User: The target is a GNAT family acetyltransferase from Hyphomicrobiales. Where does my minibinder sit on it?

Target: MLKILPFIPLRDDYTALLNESLAQGQRMLQRLHDNWENGANRFDQNGEILIAGFINGELAVVCGRNIDPYGADAAQGRVRHLYVAQRFRRSGIGSALVRSAMDDASEYFSCLNTNAPESAFLFYQELGFVRVTDNVTVTHCYRFG

Starting binder: SFEDLSFEEVQAFFKRYLAARLRDPEEAIAIGEELLEVIKSNAKEYAKLEPLKRRKVAQYFDFIADDVAYLRGESPFQP

Co-folded model of the target and the binder:
Amino acid sequence: MLKILPFIPLRDDYTALLNESLAQGQRMLQRLHDNWENGANRFDQNGEILIAGFINGELAVVCGRNIDPYGADAAQGRVRHLYVAQRFRRSGIGSALVRSAMDDASEYFSCLNTNAPESAFLFYQELGFVRVTDNVTVTHCYRFG
Amino acid sequence: SFEDLSFEEVQAFFKRYLAARLRDPEEAIAIGEELLEVIKSNAKEYAKLEPLKRRKVAQYFDFIADDVAYLRGESPFQP
């Protein structure tokens, strides 16, 4: 059912997902689009990926993994731009996509940081991320080893 | 008007924002708005940075823009 593939913003049609996110006042997909188009972030550094999940050919979820731009060094990674289409929420596809982004991450990174809204704290904690309270850019961190 | 800031100075400016964010949200808003203006006013110069530095400047901008909107009550979503 869920098919996970590389996501290429200008090639893959995500207009419906982008419009949905903007209608909710969320700008993470617009920023993903803008940074892809202008070249500021094409997930093209060692260990970076941008992936999407499709259900019956419909784009349902996106997620990225970057070298953490706020991190002390390139061994710190970050999970970001996680968006689940409203009609597919509460179906487990968000966690499935994040697990896919984590699967080979230890080959590149010592940890994965994320900055989650409070409504997603339990989601990341159930994936094994640990709450962090001393860093403005990080609410949760997953350490490998 | 604001000064020409090197990448390292922009990075240090971002760290000032983060420190203020822990201490005083109103101070953080003032610092953040100033850094947003610095980045906008020098956009052509920052576009010439090597790719990773260019990405970091763009990411600092995005983070502060979202966080300031949140702190002002203009968005319920943190960056």

Advisor: The site includes the target's loop residues Asn41, Pro69, Tyr70, Val136 and Thr137, along with Arg31 on a helix and Arg80 on a strand. The binder meets it with helices 1 and 3 and its final loop. All structures and binding changes here are computed predictions, with no measurement to confirm them.

User: Binder Arg21, in helix 1, rests against target Val136. What happens to binding in the R21F variant?

Advisor: It likely goes down. Phenylalanine still touches Val136, so the loss may reflect arginine's charge or flexibility.

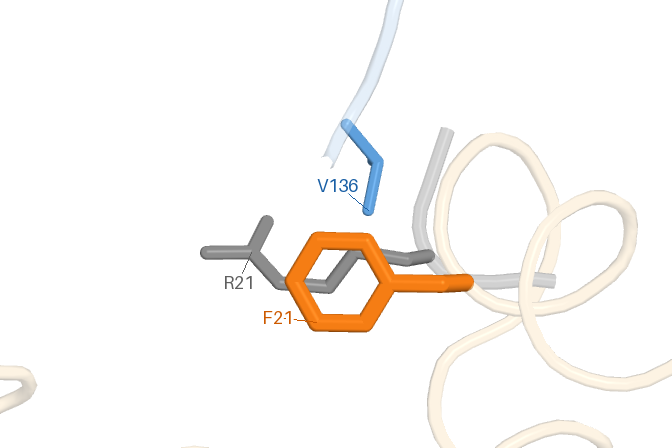
R21F beside target Val136, with the old side chain gray, the new one orange and the target blue. Throughout, dashed lines are the polar contacts of just the one model drawn; the text counts only contacts that most of the models share.

User: If R21W, at that same contact, were the only difference from the parent sequence, would binding remain the same?

Advisor: No, it is predicted to decrease. Tryptophan also lies against Val136, but a larger ring apparently cannot replace what arginine offers.

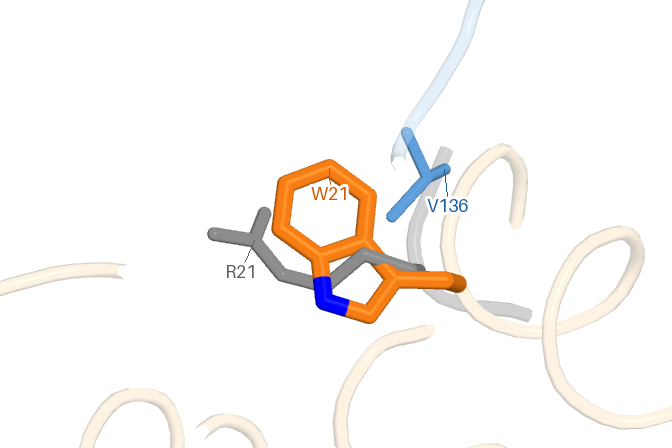
R21W beside target Val136.

User: Binder Arg55, in helix 3, hydrogen-bonds to the target's Asn41 and Ala40 backbone and forms salt bridges with its Asp44 and Glu48. What is the expected effect of R55L?

Advisor: It is expected to diminish binding. Leucine only leans on Asn41, and a new contact between binder Gln59 and target Arg80 seems insufficient to offset the lost polar bonds.

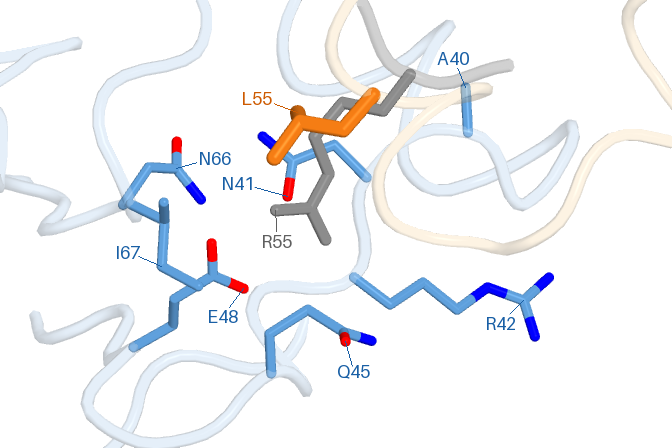
R55L with target residues including Ala40, Asn41 and Glu48.

User: Binder Phe63, in helix 3, nestles against target Tyr70, Val136 and Thr137. What happens to binding with F63T?

Advisor: It likely drops sharply. No reliable bound arrangement emerges; threonine may be too small to span those residues.

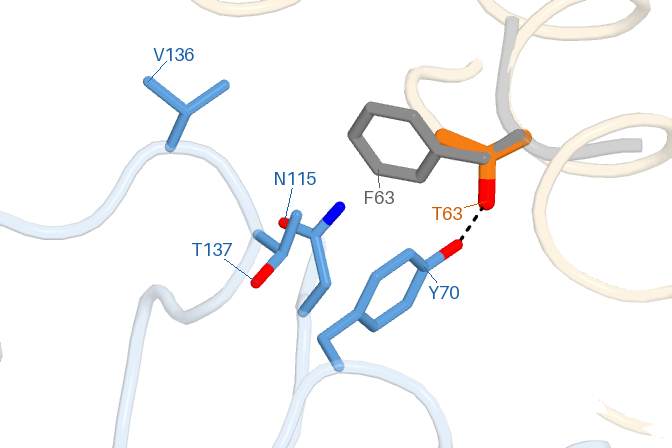
F63T with target Tyr70, Asn115, Val136 and Thr137.

User: Binder Phe14, in helix 1, touches target Tyr70. Would binding stay the same with F14Y alone?

Advisor: No, a large decrease is predicted. The binder cannot be placed with confidence. Perhaps the added hydroxyl is poorly accommodated in a snug, nonpolar spot.

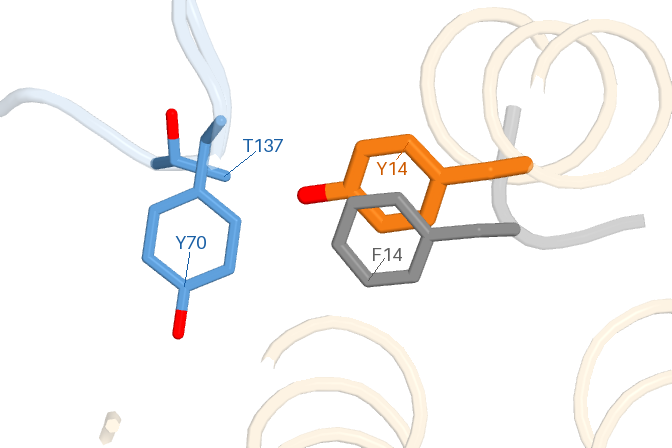
F14Y with target Tyr70 and Thr137.

User: Back at binder Phe63 and its three target neighbors, what should I expect from F63V?

Advisor: Expect greatly diminished binding. The complex is again uncertain, but the result suggests that being hydrophobic is not enough without the ring's reach.

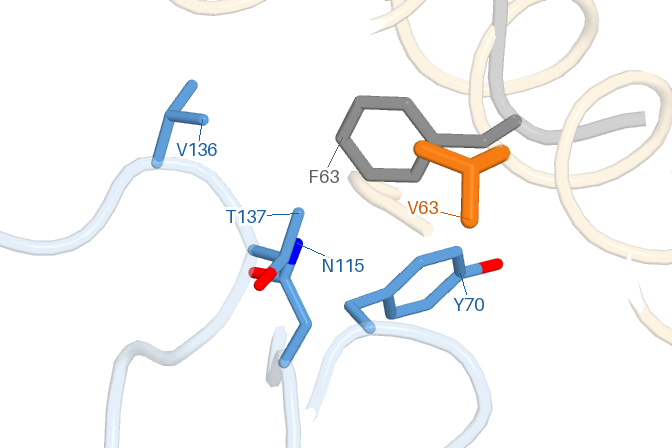
F63V with target Tyr70, Asn115, Val136 and Thr137.

User: What happens when R21Y replaces the binder arginine lying against target Val136?

Advisor: Binding likely goes down. Tyrosine keeps that contact, as the other aromatics do, so the contacts alone do not explain the decline.

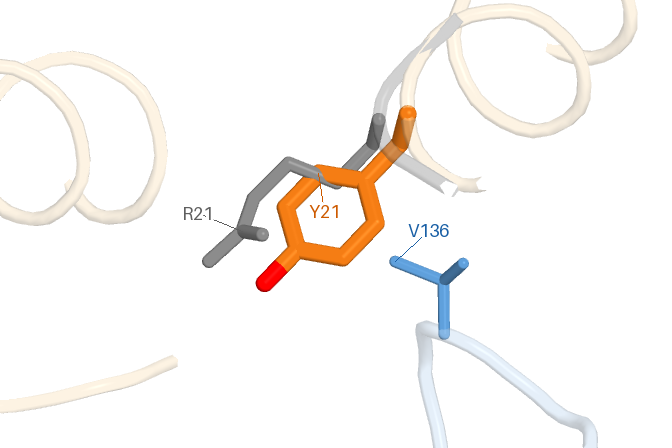
R21Y beside target Val136.

User: Binder Gln59, in helix 3, touches target Pro69 and Tyr70, hydrogen-bonding to target Arg80 and, through its backbone, to that tyrosine. Would Q59W leave binding unchanged?

Advisor: No, it is predicted to increase, and this variant becomes the parent sequence. Tryptophan keeps all but the Arg80 bond. Binder Asp67 gains a hydrogen bond to target Asn115, and the binder's own Tyr70 meets target Ala116. Binder Arg21 trades packing for a bond to target Val136's backbone, while binder Arg55 loses target Asp44. The benefit may come from these wider adjustments.

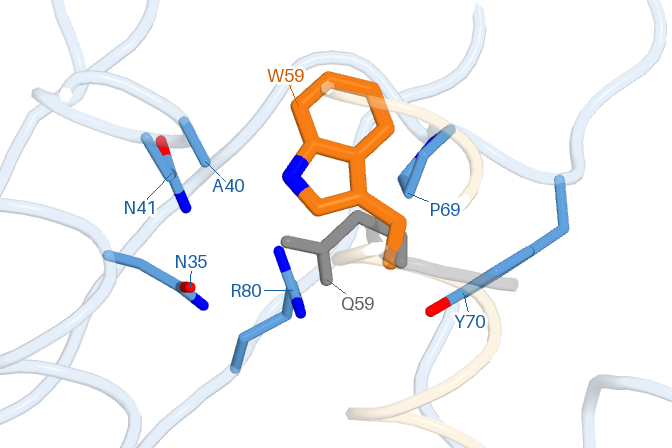
Q59W with target residues including Pro69, Tyr70 and Arg80.

User: Binder Arg55 now only grazes target Ala40, Gln45 and Glu48. What happens in the R55F variant?

Advisor: Binding likely falls steeply. Phenylalanine reaches target Asn41, Asn66, Pro69 and Arg80, but the binder shifts and its Trp59 loses the backbone bond to target Tyr70. Two bulky rings one helical turn apart may compete for room.

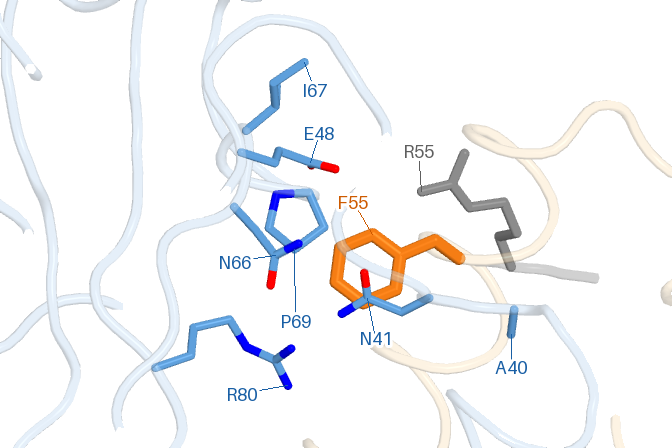
R55F with target residues including Asn41, Asn66, Pro69 and Arg80.

User: Binder Asp4, in a loop, has no lasting target contact. Would binding remain the same with D4I?

Advisor: No, it is predicted to decrease. Isoleucine makes no lasting contact either, yet the binder shifts and its Asp62 loses a salt bridge to target Arg80. Any effect seems indirect.

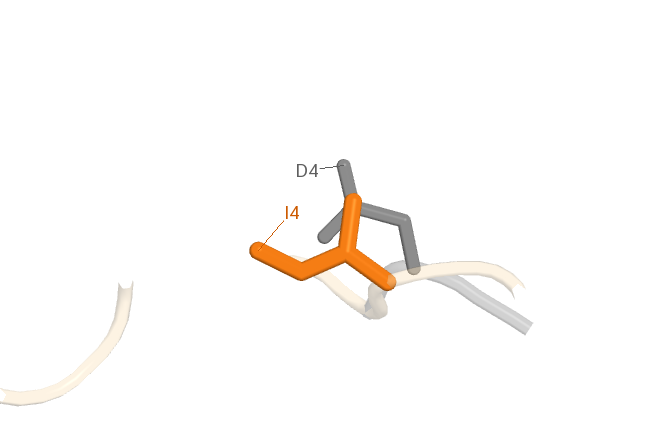
D4I, with the old binder overlaid on the new pose and no target residue nearby.

User: What is the expected effect of R55Y, at the binder arginine that skims target Ala40, Gln45 and Glu48?

Advisor: Much weaker binding is expected. There is no dependable model of this complex, though crowding beside binder Trp59 is again plausible.

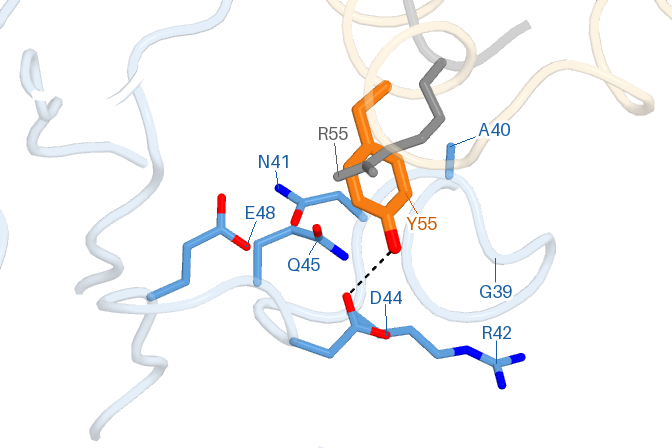
R55Y with target residues including Ala40, Gln45 and Glu48.

User: Binder Ser75, in the final loop, touches target Pro117. What happens with S75D?

Advisor: Binding likely goes down. Aspartate forms a salt bridge with target Arg27, but the binder moves, separating its Phe61 from target Arg31 and its Asp62 from target Arg80. Those losses may outweigh the new pairing.

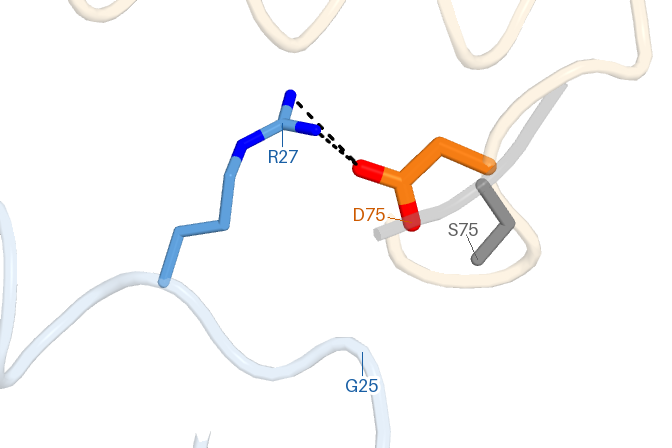
S75D near target Gly25 and Arg27, with the old binder overlaid on the new pose.

User: The binder's Tyr70, in helix 3, lies against target Ala116 and Pro117. Would binding hold steady with Y70V?

Advisor: No, it is predicted to decrease greatly. Valine makes no stable target contact, probably because it is too short, and binder Phe61 and Ala65 both lose touch with target Arg31.

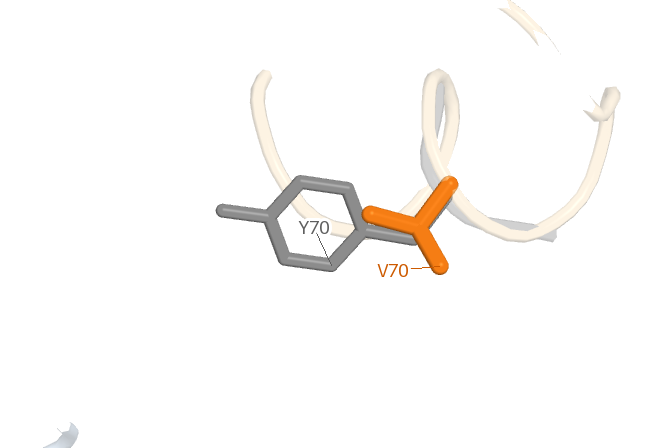
Binder Y70V, with the old binder overlaid on the new pose and no target residue nearby.

User: Binder Trp59 contacts target Pro69 and Tyr70, with a backbone bond to the latter. What should I expect from W59A?

Advisor: It is expected to enhance binding, making this the new parent sequence. Alanine keeps both contacts and the bond, while the binder resettles, restoring its Arg55 bond to target Asn41 and its Arg21 packing against target Val136. Position 59 apparently needs little bulk, and a methyl group may let its neighbors fit better.

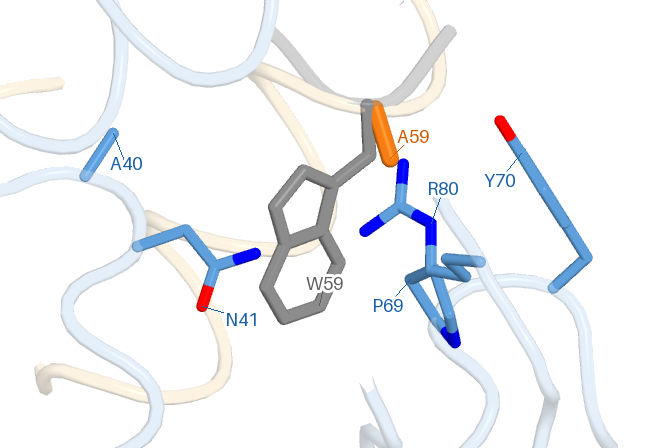
W59A with target residues including Asn41, Pro69 and Tyr70.

User: In this parent sequence, binder Phe63 spans target Tyr70, Val136 and Thr137. What happens with F63S?

Advisor: Binding likely drops a long way. Serine retains only the tyrosine contact, and binder Leu18 and Phe77 lose contacts too. As with threonine and valine, a small side chain probably leaves this patch unfilled.

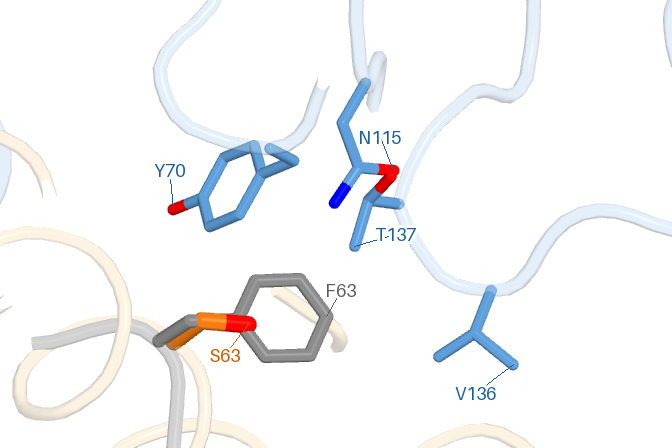
F63S with target Tyr70, Asn115, Val136 and Thr137.

User: With binder Arg21 back against target Val136, would R21L leave binding the same?

Advisor: No, a decrease is predicted. Leucine scarcely reaches Val136, and binder Phe63 loses that contact. Arginine's combination of length, flexibility and charge may suit this spot better than any of the four replacements.

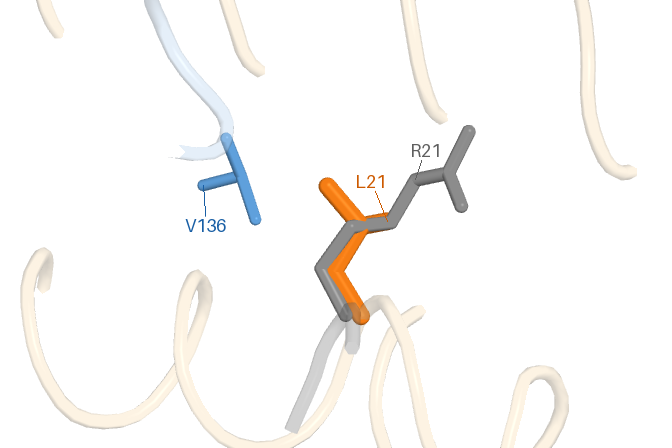
R21L beside target Val136.

User: Binder Arg55 again bonds with target Ala40, Asn41, Asp44 and Glu48. What is the expected effect of R55F now?

Advisor: It is expected to enhance binding, and the substitution joins the parent sequence. Phenylalanine exchanges those polar bonds for packing against target Asn41, Asn66, Pro69 and Arg80, with other contacts intact. Only position 59 differs from the earlier R55F variant, suggesting that alanine leaves room that tryptophan does not.

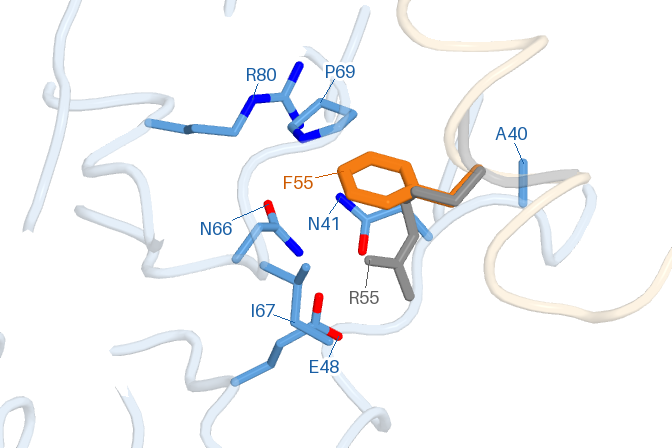
R55F with target residues including Asn41, Asn66, Pro69 and Arg80.

User: Binder Ile64, in helix 3, makes no consistent target contact. Would binding remain the same with I64V?

Advisor: Yes, it is predicted to stay about the same. Valine does not engage the target either, which may be why the trim matters little. The parent sequence keeps isoleucine.

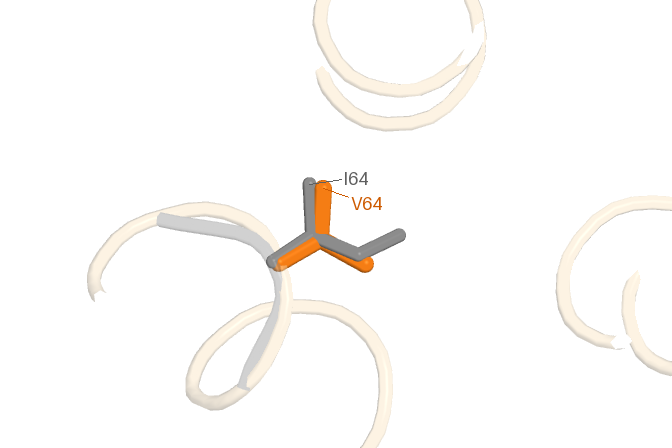
I64V, with no target residue close enough to show.

User: Binder Ser75 now just brushes target Gly25. What happens in the S75I variant?

Advisor: Binding likely stays roughly level. Isoleucine touches target Arg27, which also gains a salt bridge with binder Asp66, while binder Phe77 loses target Gly25. These changes may cancel, and the substitution is not kept.

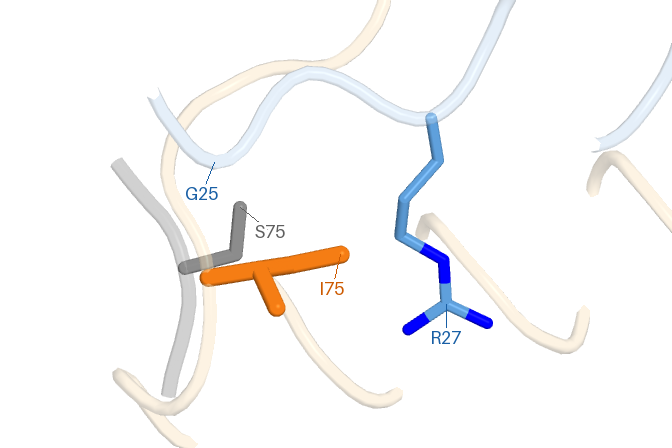
S75I with target Gly25 and Arg27.

User: Which design is best overall?

Advisor: The variant carrying R55F+Q59A relative to the start, with far better predicted binding than the starting binder.

Its sequence: SFEDLSFEEVQAFFKRYLAARLRDPEEAIAIGEELLEVIKSNAKEYAKLEPLKRFKVAAYFDFIADDVAYLRGESPFQP

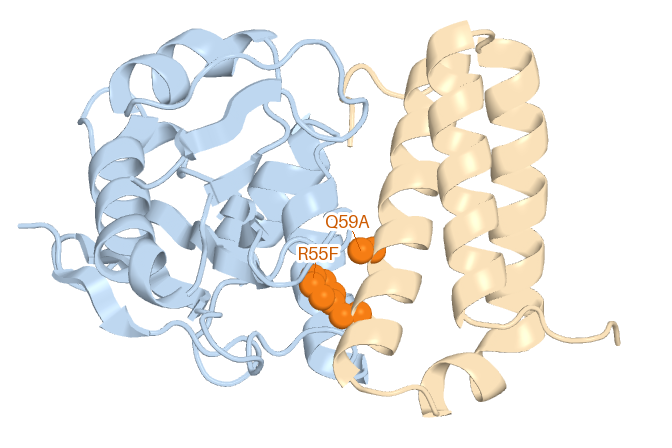
The final complex, with the target pale blue, the binder pale orange and side chains that differ from the start as orange spheres.

User: What does this target want from a binder?

Advisor: The predictions favor phenylalanines at binder positions 14 and 63 around target Tyr70, with Phe63 also covering target Val136 and Thr137. They favor another phenylalanine at 55, against target Asn41, Asn66, Pro69 and Arg80, when paired with a small alanine at 59. Arginine is preferred at 21, and tyrosine over valine at binder position 70.

The modelled interface also includes binder Leu18 and Leu22 against target Val136, and binder Asp62 and Asp66 paired with target Arg31, though no variant tests them.

The predictions argue against small residues at 63, an added hydroxyl at 14, aromatics or leucine at 21, and a ring at 55 alongside tryptophan at 59. They also disfavor isoleucine at 4 and aspartate at 75, loop substitutions that shift the binder on its target.